User: The target is an antibiotic biosynthesis monooxygenase from Rhizorhabdus: MVYVVAELSVRPGTEAEFEAVAAELMQEVRAREPEVQLYQFTKIRGRDGVYRVIERYASEAALEKHMAEPHLRAAMEKMGPLLAARPQLEKCDPVGVA

The starting design is a nanobody, numbered sequentially along its chain: EVQLVESGGGLVQAGGSLRLFCAASGFTVDGWFMAWLRQAPGKRREWVALIDDDGDAYYADSVKDRFTISRDNAKNTVSLQMNSLKPEDTAIYFCARWGDTGRLLWGQGTQVTVSS

The predicted pose of the binder on its target:
């Protein structure tokens, strides 16, 4: 089981466009990738235009497959022009068993 | 000026190998999402490999286990090692940066031709 927390910052005024792309991506992930157990874009309270993507994968292989998916690549192409800063991604192991 | 310049393309027999290089100027490749894409004649540009900000690499299914993306921070380059080449790998290969300028940044491309 692998957790991922990504941080994405967008250019001012692009929030609605970014969130529309994120909504489509979340729908595709939920529909097509059963081994992605959690995939949620979230807004950071008090930090306009800054998002955390909270992700959980059943395995390392599930993460690798997700990163290769055409729908993720299409979303990245749409999101890239909207970003204000380089994306950051942290891969995390669970502490204990929930 | 931010630029990406691809090199290392050429003609190779099926089953052979090539190594492509992407030289970056105007920024450091360290900590960026960098990618290789390719465009075959009459087809859409397709993503083939990605290296994330931590250096972990990801591949399209069609090239997995044959291609390796890597980053050399000292030379400020990203490379693509291509082994077991097939005629369907024939394409113009592009290096790209995904990031903070509001656009994917593309190089000019380097031609790879795989003969049967």
């Amino acid at each position: 089981m692998v957790y991922v927390v990504a941080e994405l910052s967008v250019r001012p005024g692009t929030e609605a466009e970014f969130e529309a792309v994120a909504a489509e991506l979340m729908q595709e992930v939920r529909a097509r990738e059963p081994e992605v157990q959690l995939y949620q874009f979230t807004k950071i309270r008090g930090r306009d235009g800054v998002y955390r993507v909270i992700e959980r994968y059943a395995s390392e292989a599930a993460l690798e497959k997700h990163m290769a998916e055409p729908h993720l690549r299409a979303a990245m192409e749409k999101m890239g022009p909207l970003l204000a800063a380089r994306p950051q991604l942290e891969k995390c192991d669970p502490v204990g068993v929930a | 000026e931010v630029q990406l310049v691809e090199s290392g393309g050429g003609l190779v027999q099926a089953g052979g190998s090539l190594r492509l290089f992407c030289a970056a100027s105007g920024f450091t490749v360290d900590g960026w999402f960098m990618a290789w894409l390719r465009q075959a004649p009459g087809k859409r540009r397709e993503w083939v490999a990605l290296i994330d900000d931590d250096g972990d690499a990801y591949y399209a299914d069609s090239v997995k286990d044959r291609f390796t993306i890597s980053r050399d921070n000292a030379k400020n380059t990203v490379s693509l090692q291509m082994n077991s080449l097939k005629p369907e790998d024939t394409a113009i290969y592009f290096c790209a940066r995904w990031g903070d300028t509001g656009r994917l940044l593309w190089g000019q491309g380097t031609q790879v031709t795989v003969s049967s």

How does it sit?

Expert: Its CDR3 residue Trp98 lies against target Leu8, Met76, Gly80, Leu83 and Pro87, and hydrogen-bonds to the Met76 backbone. In CDR1, Trp32 meets target Arg86, and Phe33 meets Pro87 and Leu89. In CDR2, Asp52 and Asp56 form salt bridges with target Lys91, while Tyr58 and framework Trp47 rest on helical surface. All structures and outcomes here are model predictions, and real binding may differ.

User: What happens to binding with leucine 104 to isoleucine?

Expert: It likely stays put. This CDR3 residue leans on target Glu77 with either side chain, so shifting the branch seems to matter little. The starting design remains the reference.

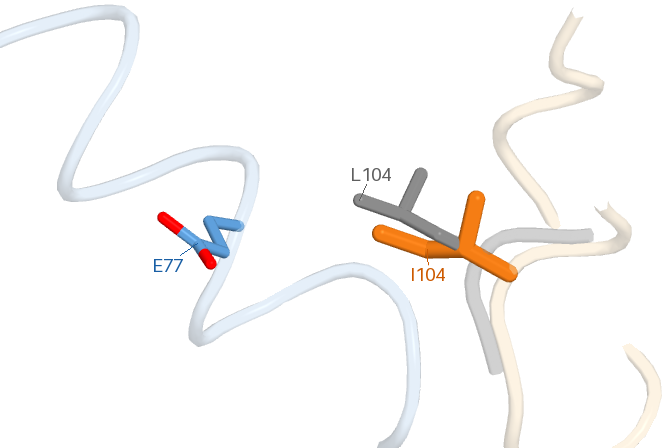
Leucine 104 to isoleucine beside target Glu77, with the old side chain gray, the new one orange and target residues blue. Throughout, dashed lines are the polar contacts of just the one model drawn; some don't hold up in repeat predictions, and the text doesn't count them.

User: Would aspartate 100 to glycine make a stronger or weaker candidate?

Expert: Stronger, by prediction, and it becomes the reference. Asp100 in CDR3 rests on target Ala85, whereas glycine only skims that loop. However, binder Gly102 gains a backbone hydrogen bond to target Leu83 and Trp32 reaches Pro87, though Leu104 leaves Glu77. Removing the side chain may let the backbones draw closer.

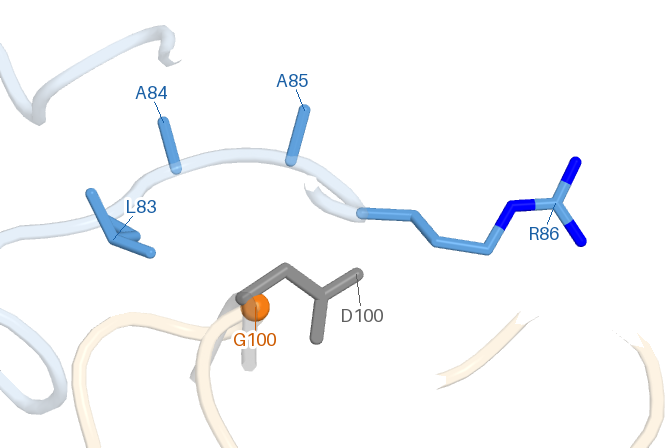
Aspartate 100 to glycine, with target Leu83, Ala84, Ala85 and Arg86.

User: Is binding lower or higher after glycine 99 to phenylalanine plus threonine 101 to serine?

Expert: Much lower, the model suggests, with no reliable placement of the nanobody. In the reference, both CDR3 residues graze target Leu83. A ring at 99 may not fit there, but the two mutations cannot be separated.

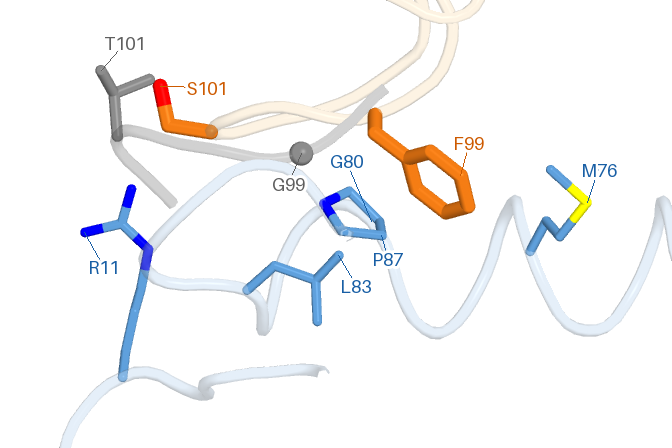
Glycine 99 to phenylalanine and threonine 101 to serine, near target Gly80, Leu83 and Pro87.

User: Is glycine 99 to histidine with arginine 103 to histidine predicted to strengthen or weaken binding?

Expert: Predicted to weaken it greatly, leaving the arrangement uncertain. Binder Gly99 lies near target Gly80 and Leu83, and Arg103 just brushes Pro81. Crowding at 99 is again plausible, though losing the arginine could contribute.

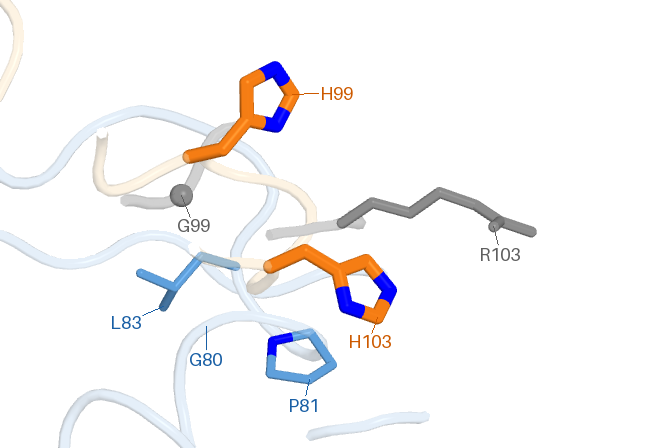
Glycine 99 and arginine 103 each to histidine, with target Gly80, Pro81 and Leu83.

User: Relative to the reference, is aspartate 53 to tyrosine with threonine 101 to isoleucine tighter or looser?

Expert: Far looser in the prediction, and no dependable complex emerges. Asp53 in CDR2 contacts target Gln88 and hydrogen-bonds to the Leu89 backbone, while binder Thr101 sits by Leu83 and Ala84. Both replacements add bulk near the target, and either could be responsible.

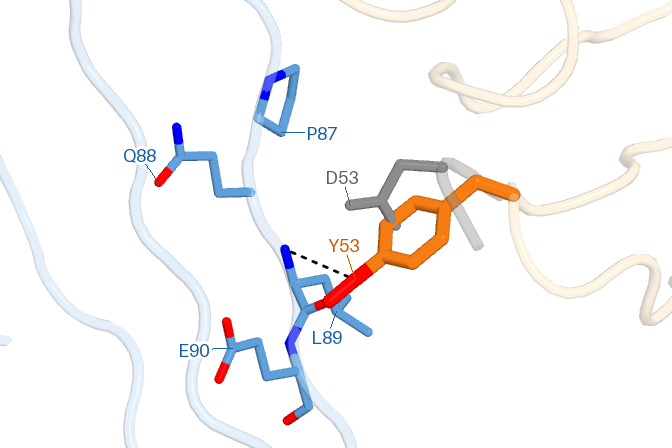
Aspartate 53 to tyrosine, with target Pro87, Gln88, Leu89 and Glu90.

User: What does tyrosine 58 to phenylalanine with glycine 99 to aspartate do to binding?

Expert: It likely drops sharply, and the model cannot settle on a position. Binder Tyr58 lies against target Glu64 and Met67 and hydrogen-bonds to Lys91. Phenylalanine lacks the hydroxyl for that bond, and aspartate brings charge near target Leu83. Their shares are unknown.

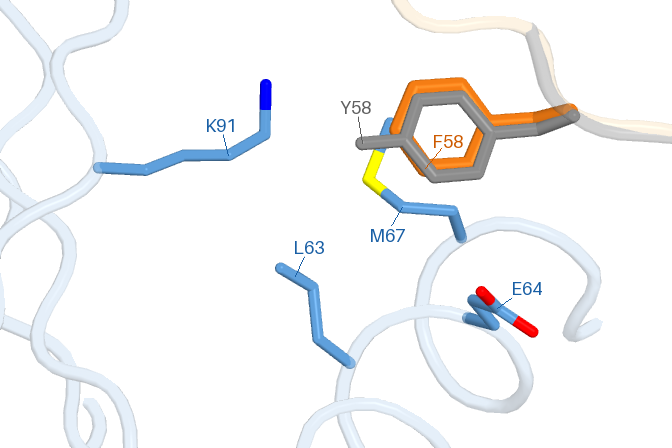
Tyrosine 58 to phenylalanine, overlaid on the earlier pose, with target Glu64, Met67 and Lys91.

User: Would aspartate 53 to leucine alone be stronger or weaker?

Expert: Weaker, the prediction says. Leucine keeps the contact with target Gln88 but cannot make the side-chain hydrogen bond to Leu89. Binder Phe33 also loses Leu89, and Gly102 its bond to Leu83, so the bulkier residue may unsettle the wider fit.

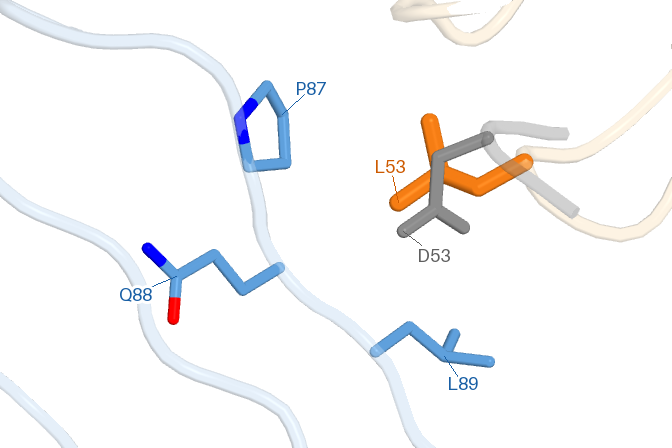
Aspartate 53 to leucine, with target Pro87, Gln88 and Leu89.

User: Is binding lower or higher after phenylalanine 33 to asparagine plus leucine 50 to glutamate?

Expert: It is expected to be much lower, with no convincing docked structure. Binder Phe33 covers target Pro87 and Leu89, and Leu50 in CDR2 lightly meets Met67 and Met76. Polar replacements probably suit this greasy surface poorly, though neither is isolated.

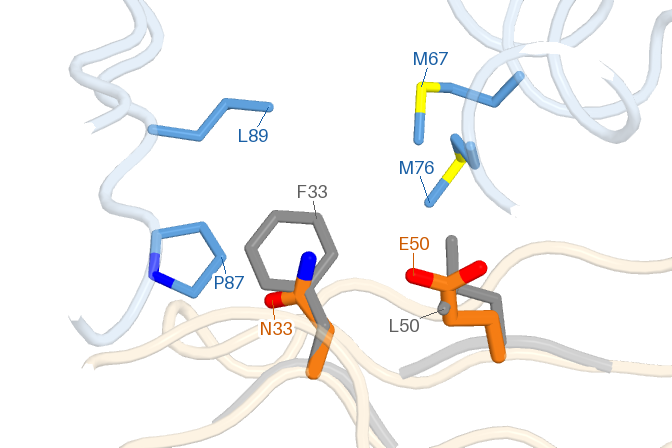
Phenylalanine 33 to asparagine and leucine 50 to glutamate, overlaid on the earlier pose, with target Met67, Met76, Pro87 and Leu89.

User: Does glycine 100 to leucine strengthen or weaken binding?

Expert: It is predicted to weaken it severely. Leucine makes fuller contact with target Ala84 and Ala85, but the backbone bond from binder Gly102 to Leu83 disappears. As with aspartate, a side chain here seems to hold the backbones apart, so more contact need not help.

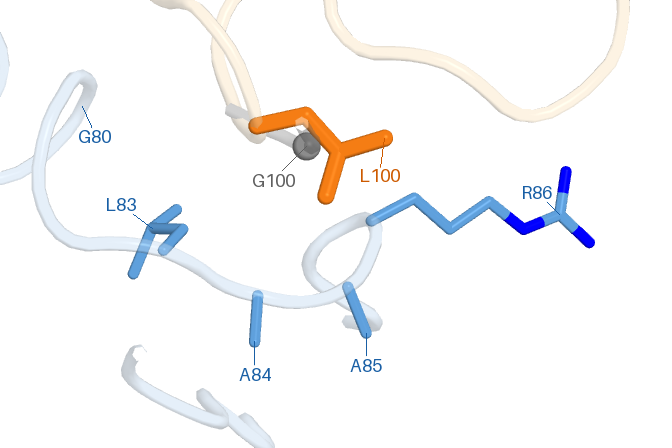
Glycine 100 to leucine, with target Leu83, Ala84, Ala85 and Arg86.

User: Is tryptophan 98 to serine tighter or looser than the reference?

Expert: Far looser, as modelled, and its placement is unresolved. Serine can neither fill the hydrophobic patch around target Leu8, Met76, Leu83 and Pro87 nor readily reach the Met76 backbone. This single mutation suggests that Trp98 anchors the interface.

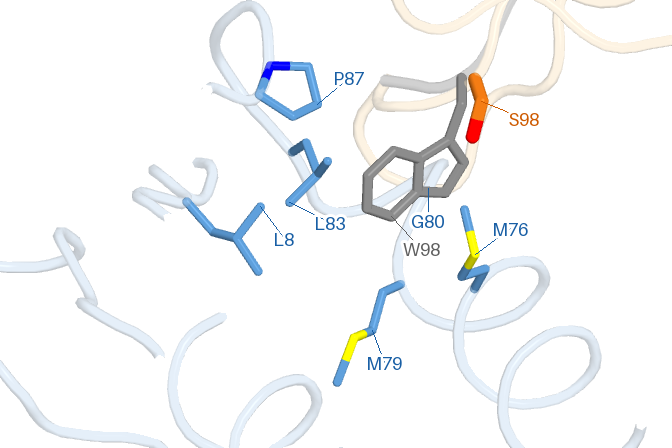
Tryptophan 98 to serine, overlaid on the earlier pose, with target Leu8, Met76, Leu83 and Pro87.

User: What happens with leucine 50 to glycine?

Expert: Binding likely falls steeply, with no trustworthy complex. Binder Leu50 only grazes target Met67 and Met76, so its contacts hardly explain this. It may support neighbouring binder side chains or stiffen its own strand.

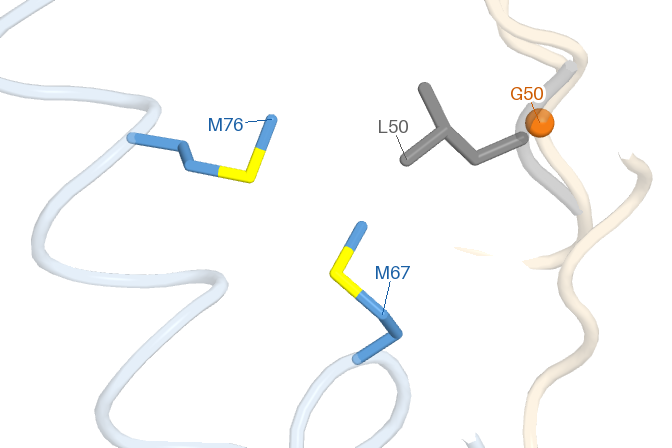
Leucine 50 to glycine, overlaid on the earlier pose, with target Met67 and Met76.

User: Would aspartate 53 to tyrosine with tyrosine 59 to isoleucine be a stronger or weaker candidate?

Expert: Weaker, it seems from the model. Binder Tyr53 leans on target Leu89, replacing the hydrogen bond and the Gln88 contact, and Phe33 loses Pro87. Position 59 in CDR2 stays marginally in touch with target Ala68. Bulk at 53 may be disruptive, although Ile59 could share responsibility.

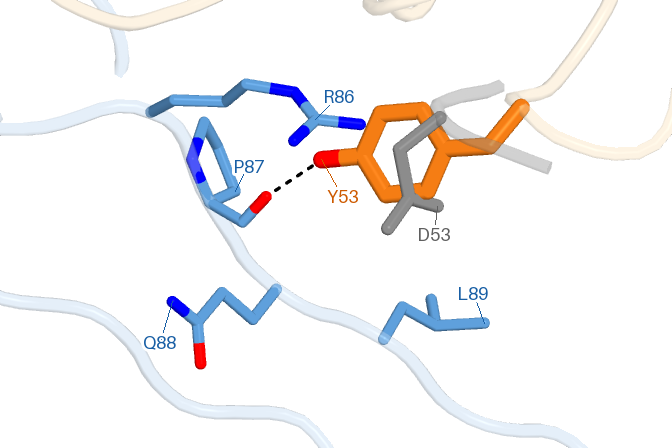
Aspartate 53 to tyrosine, with target Arg86, Pro87, Gln88 and Leu89.

User: Is binding lower or higher after aspartate 53 to glycine plus threonine 101 to glycine?

Expert: Higher, by prediction, making this the new reference. Gly53 gives up target Gln88 and Leu89, but neighbouring binder Asp54 gains a salt bridge to Lys91. Gly101 forms a backbone hydrogen bond with target Leu83, which threonine only brushed. Either or both may help, and the hydrogen bond from Asp53 appears dispensable in this combination.

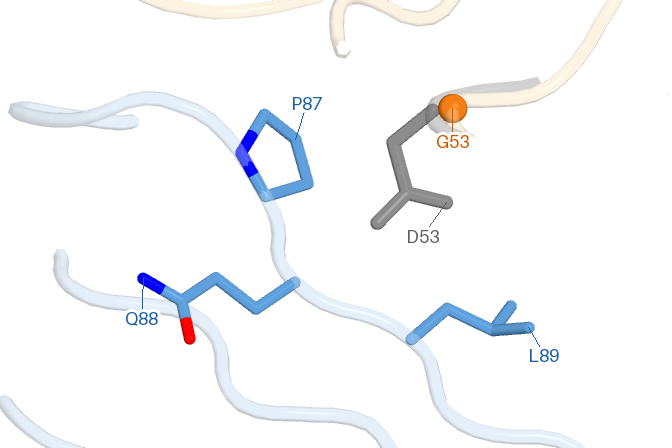
Aspartate 53 to glycine, with target Pro87, Gln88 and Leu89.

User: Does tryptophan 98 to leucine with glycine 102 to valine strengthen or weaken binding?

Expert: The prediction is a large weakening. Leu98 keeps target Gly80 and Pro87 but loses Leu8, Leu83 and Met76, hydrogen bond included, and binder Trp32 slips off Pro87. Val102 now presses against target Arg11, and Leu50 against Met76, apparently without compensating. Leucine may be too small an anchor, though valine could also hurt.

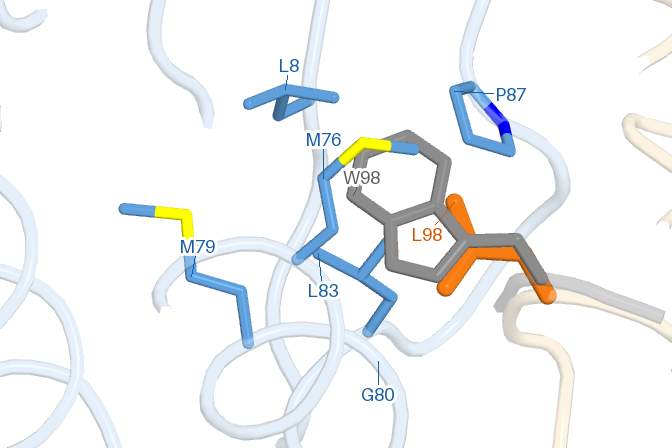
Tryptophan 98 to leucine, with target Leu8, Met76, Gly80, Leu83 and Pro87.

User: Is aspartate 30 to tryptophan with glycine 99 to valine tighter or looser?

Expert: Much looser, as computed, with no clear binding geometry. Asp30 in CDR1 bonds to target Arg86 through its backbone, which tryptophan could in principle retain. Suspicion falls on crowding near target Gly80 and Leu83, since every replacement of Gly99 so far fares badly, though always alongside another mutation.

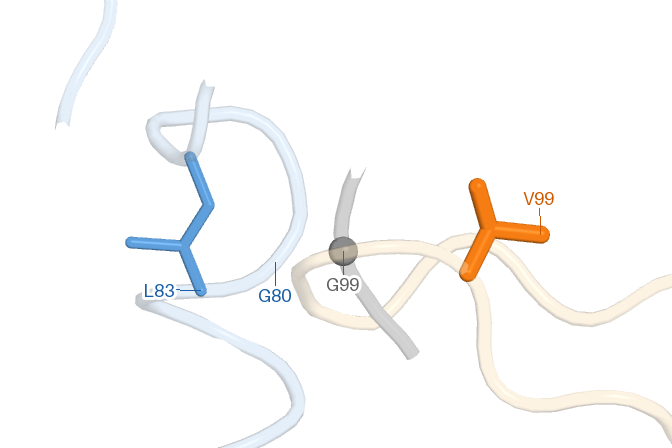
Glycine 99 to valine, with target Gly80 and Leu83.

User: What happens with tyrosine 58 to arginine plus glycine 100 to tyrosine?

Expert: Binding likely goes far down, and the model finds no secure orientation. Arginine removes the ring lying on target Glu64 and Met67 and brings positive charge near Lys91. Tyrosine adds bulk beside target Ala84 and Ala85, where leucine alone is already costly. Either could suffice.

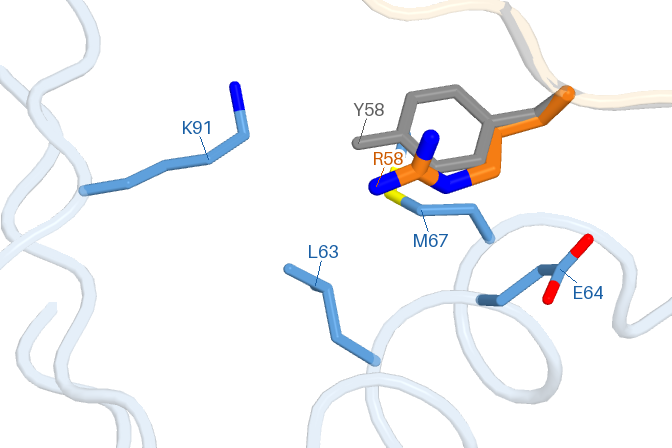
Tyrosine 58 to arginine, overlaid on the earlier pose, with target Glu64, Met67 and Lys91.

User: Would glycine 31 to alanine with leucine 104 to isoleucine be stronger or weaker?

Expert: Stronger, the model indicates, and it takes over as the reference. Ala31 in CDR1 firms up a faint contact with target Arg86. Ile104 meets target Glu77, Gly80 and Pro81, where leucine only skimmed Pro81. Binder Gly101 gains a backbone bond to Ala84, while Asp30 loses its bond to Arg86. Isoleucine alone is neutral in the starting design, so the gain may come from alanine, the altered CDR3 around isoleucine, or both.

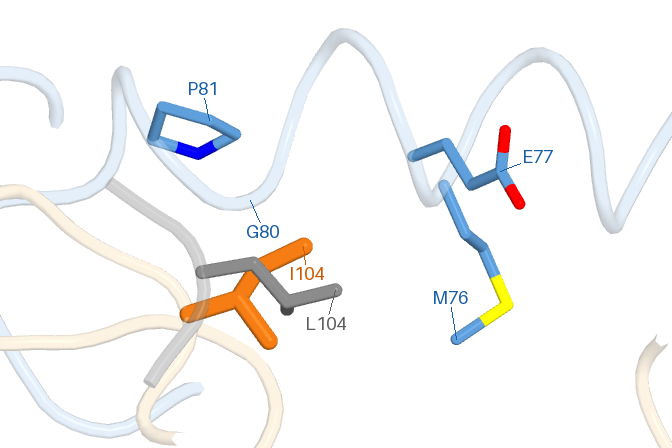
Leucine 104 to isoleucine, with target Met76, Glu77, Gly80 and Pro81.

User: Is binding lower or higher after aspartate 54 to glycine?

Expert: Lower, by prediction. Binder Asp54 forms a salt bridge with target Lys91, and glycine has no lasting contact. That charge pair seems useful even with other aspartates nearby.

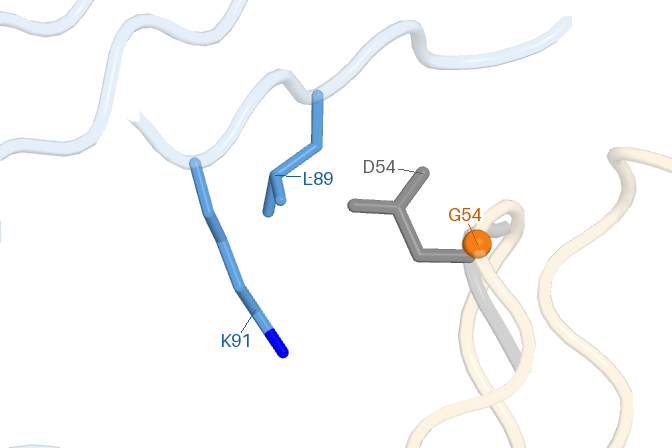
Aspartate 54 to glycine, with target Leu89 and Lys91.

User: Is glycine 102 to isoleucine predicted to strengthen or weaken binding?

Expert: Predicted to weaken it heavily. The backbone bond to target Leu83 gives way to faint contact with Gly80 and Pro81. Binder Gly101 also loses its bond to Ala84, and Ile104 lifts off Gly80 and Pro81. A branched side chain probably prevents the shape CDR3 needs.

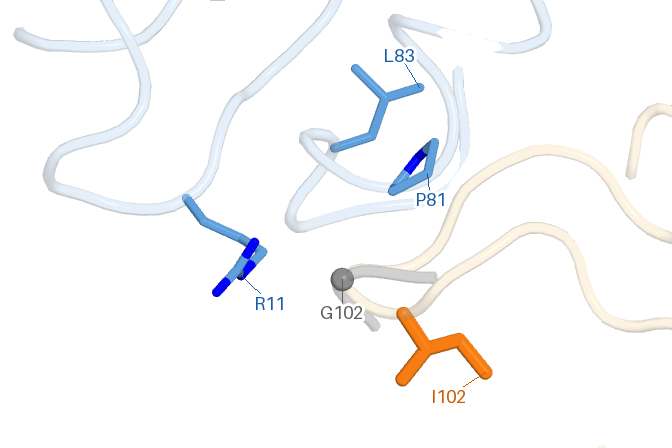
Glycine 102 to isoleucine, with target Arg11, Pro81 and Leu83.

User: Which design comes out best overall?

Expert: The one carrying glycine 31 to alanine, aspartate 53 to glycine, aspartate 100 to glycine, threonine 101 to glycine and leucine 104 to isoleucine. It is predicted to bind far better than the start, with a confidently modelled interface.

Its sequence is: EVQLVESGGGLVQAGGSLRLFCAASGFTVDAWFMAWLRQAPGKRREWVALIDGDGDAYYADSVKDRFTISRDNAKNTVSLQMNSLKPEDTAIYFCARWGGGGRILWGQGTQVTVSS

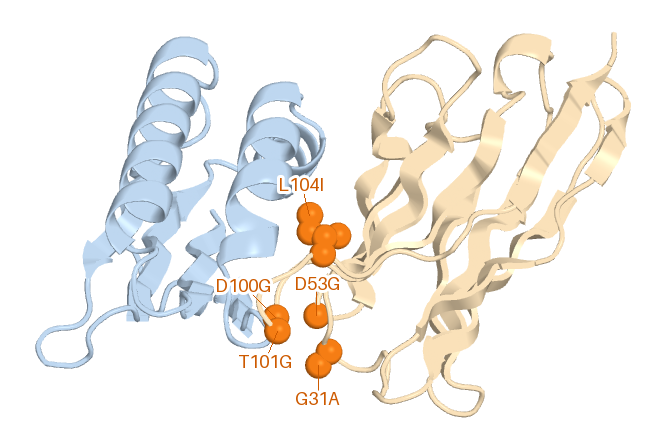
The final complex, target pale blue and binder pale orange, with side chains that differ from the start as orange spheres.

User: What does this target want from a binder?

Expert: The predictions favor a large aromatic anchor, Trp98, in the hydrophobic patch around target Leu8, Met76 and Leu83. They favor glycines from 99 through 102, apparently so that binder positions 100 to 102 can bond backbone to backbone with target Leu83 and Ala84. The evidence is most direct at 100 and 102.

Target Lys91 suits a cluster of acidic side chains, binder Asp52, Asp54 and Asp56, with glycine at 53. The best design also keeps binder Trp32 and Phe33 over target Arg86, Pro87 and Leu89, Trp47 and Tyr58 on the helical surface, and Leu50 near the methionines. Binder Ala31 and Ile104 add modest nonpolar contacts.

The predictions argue against shrinking Trp98 or Leu50, removing the charge at 54, placing bulk at 53, and adding side chains to the CDR3 glycines, even when they offer new contacts.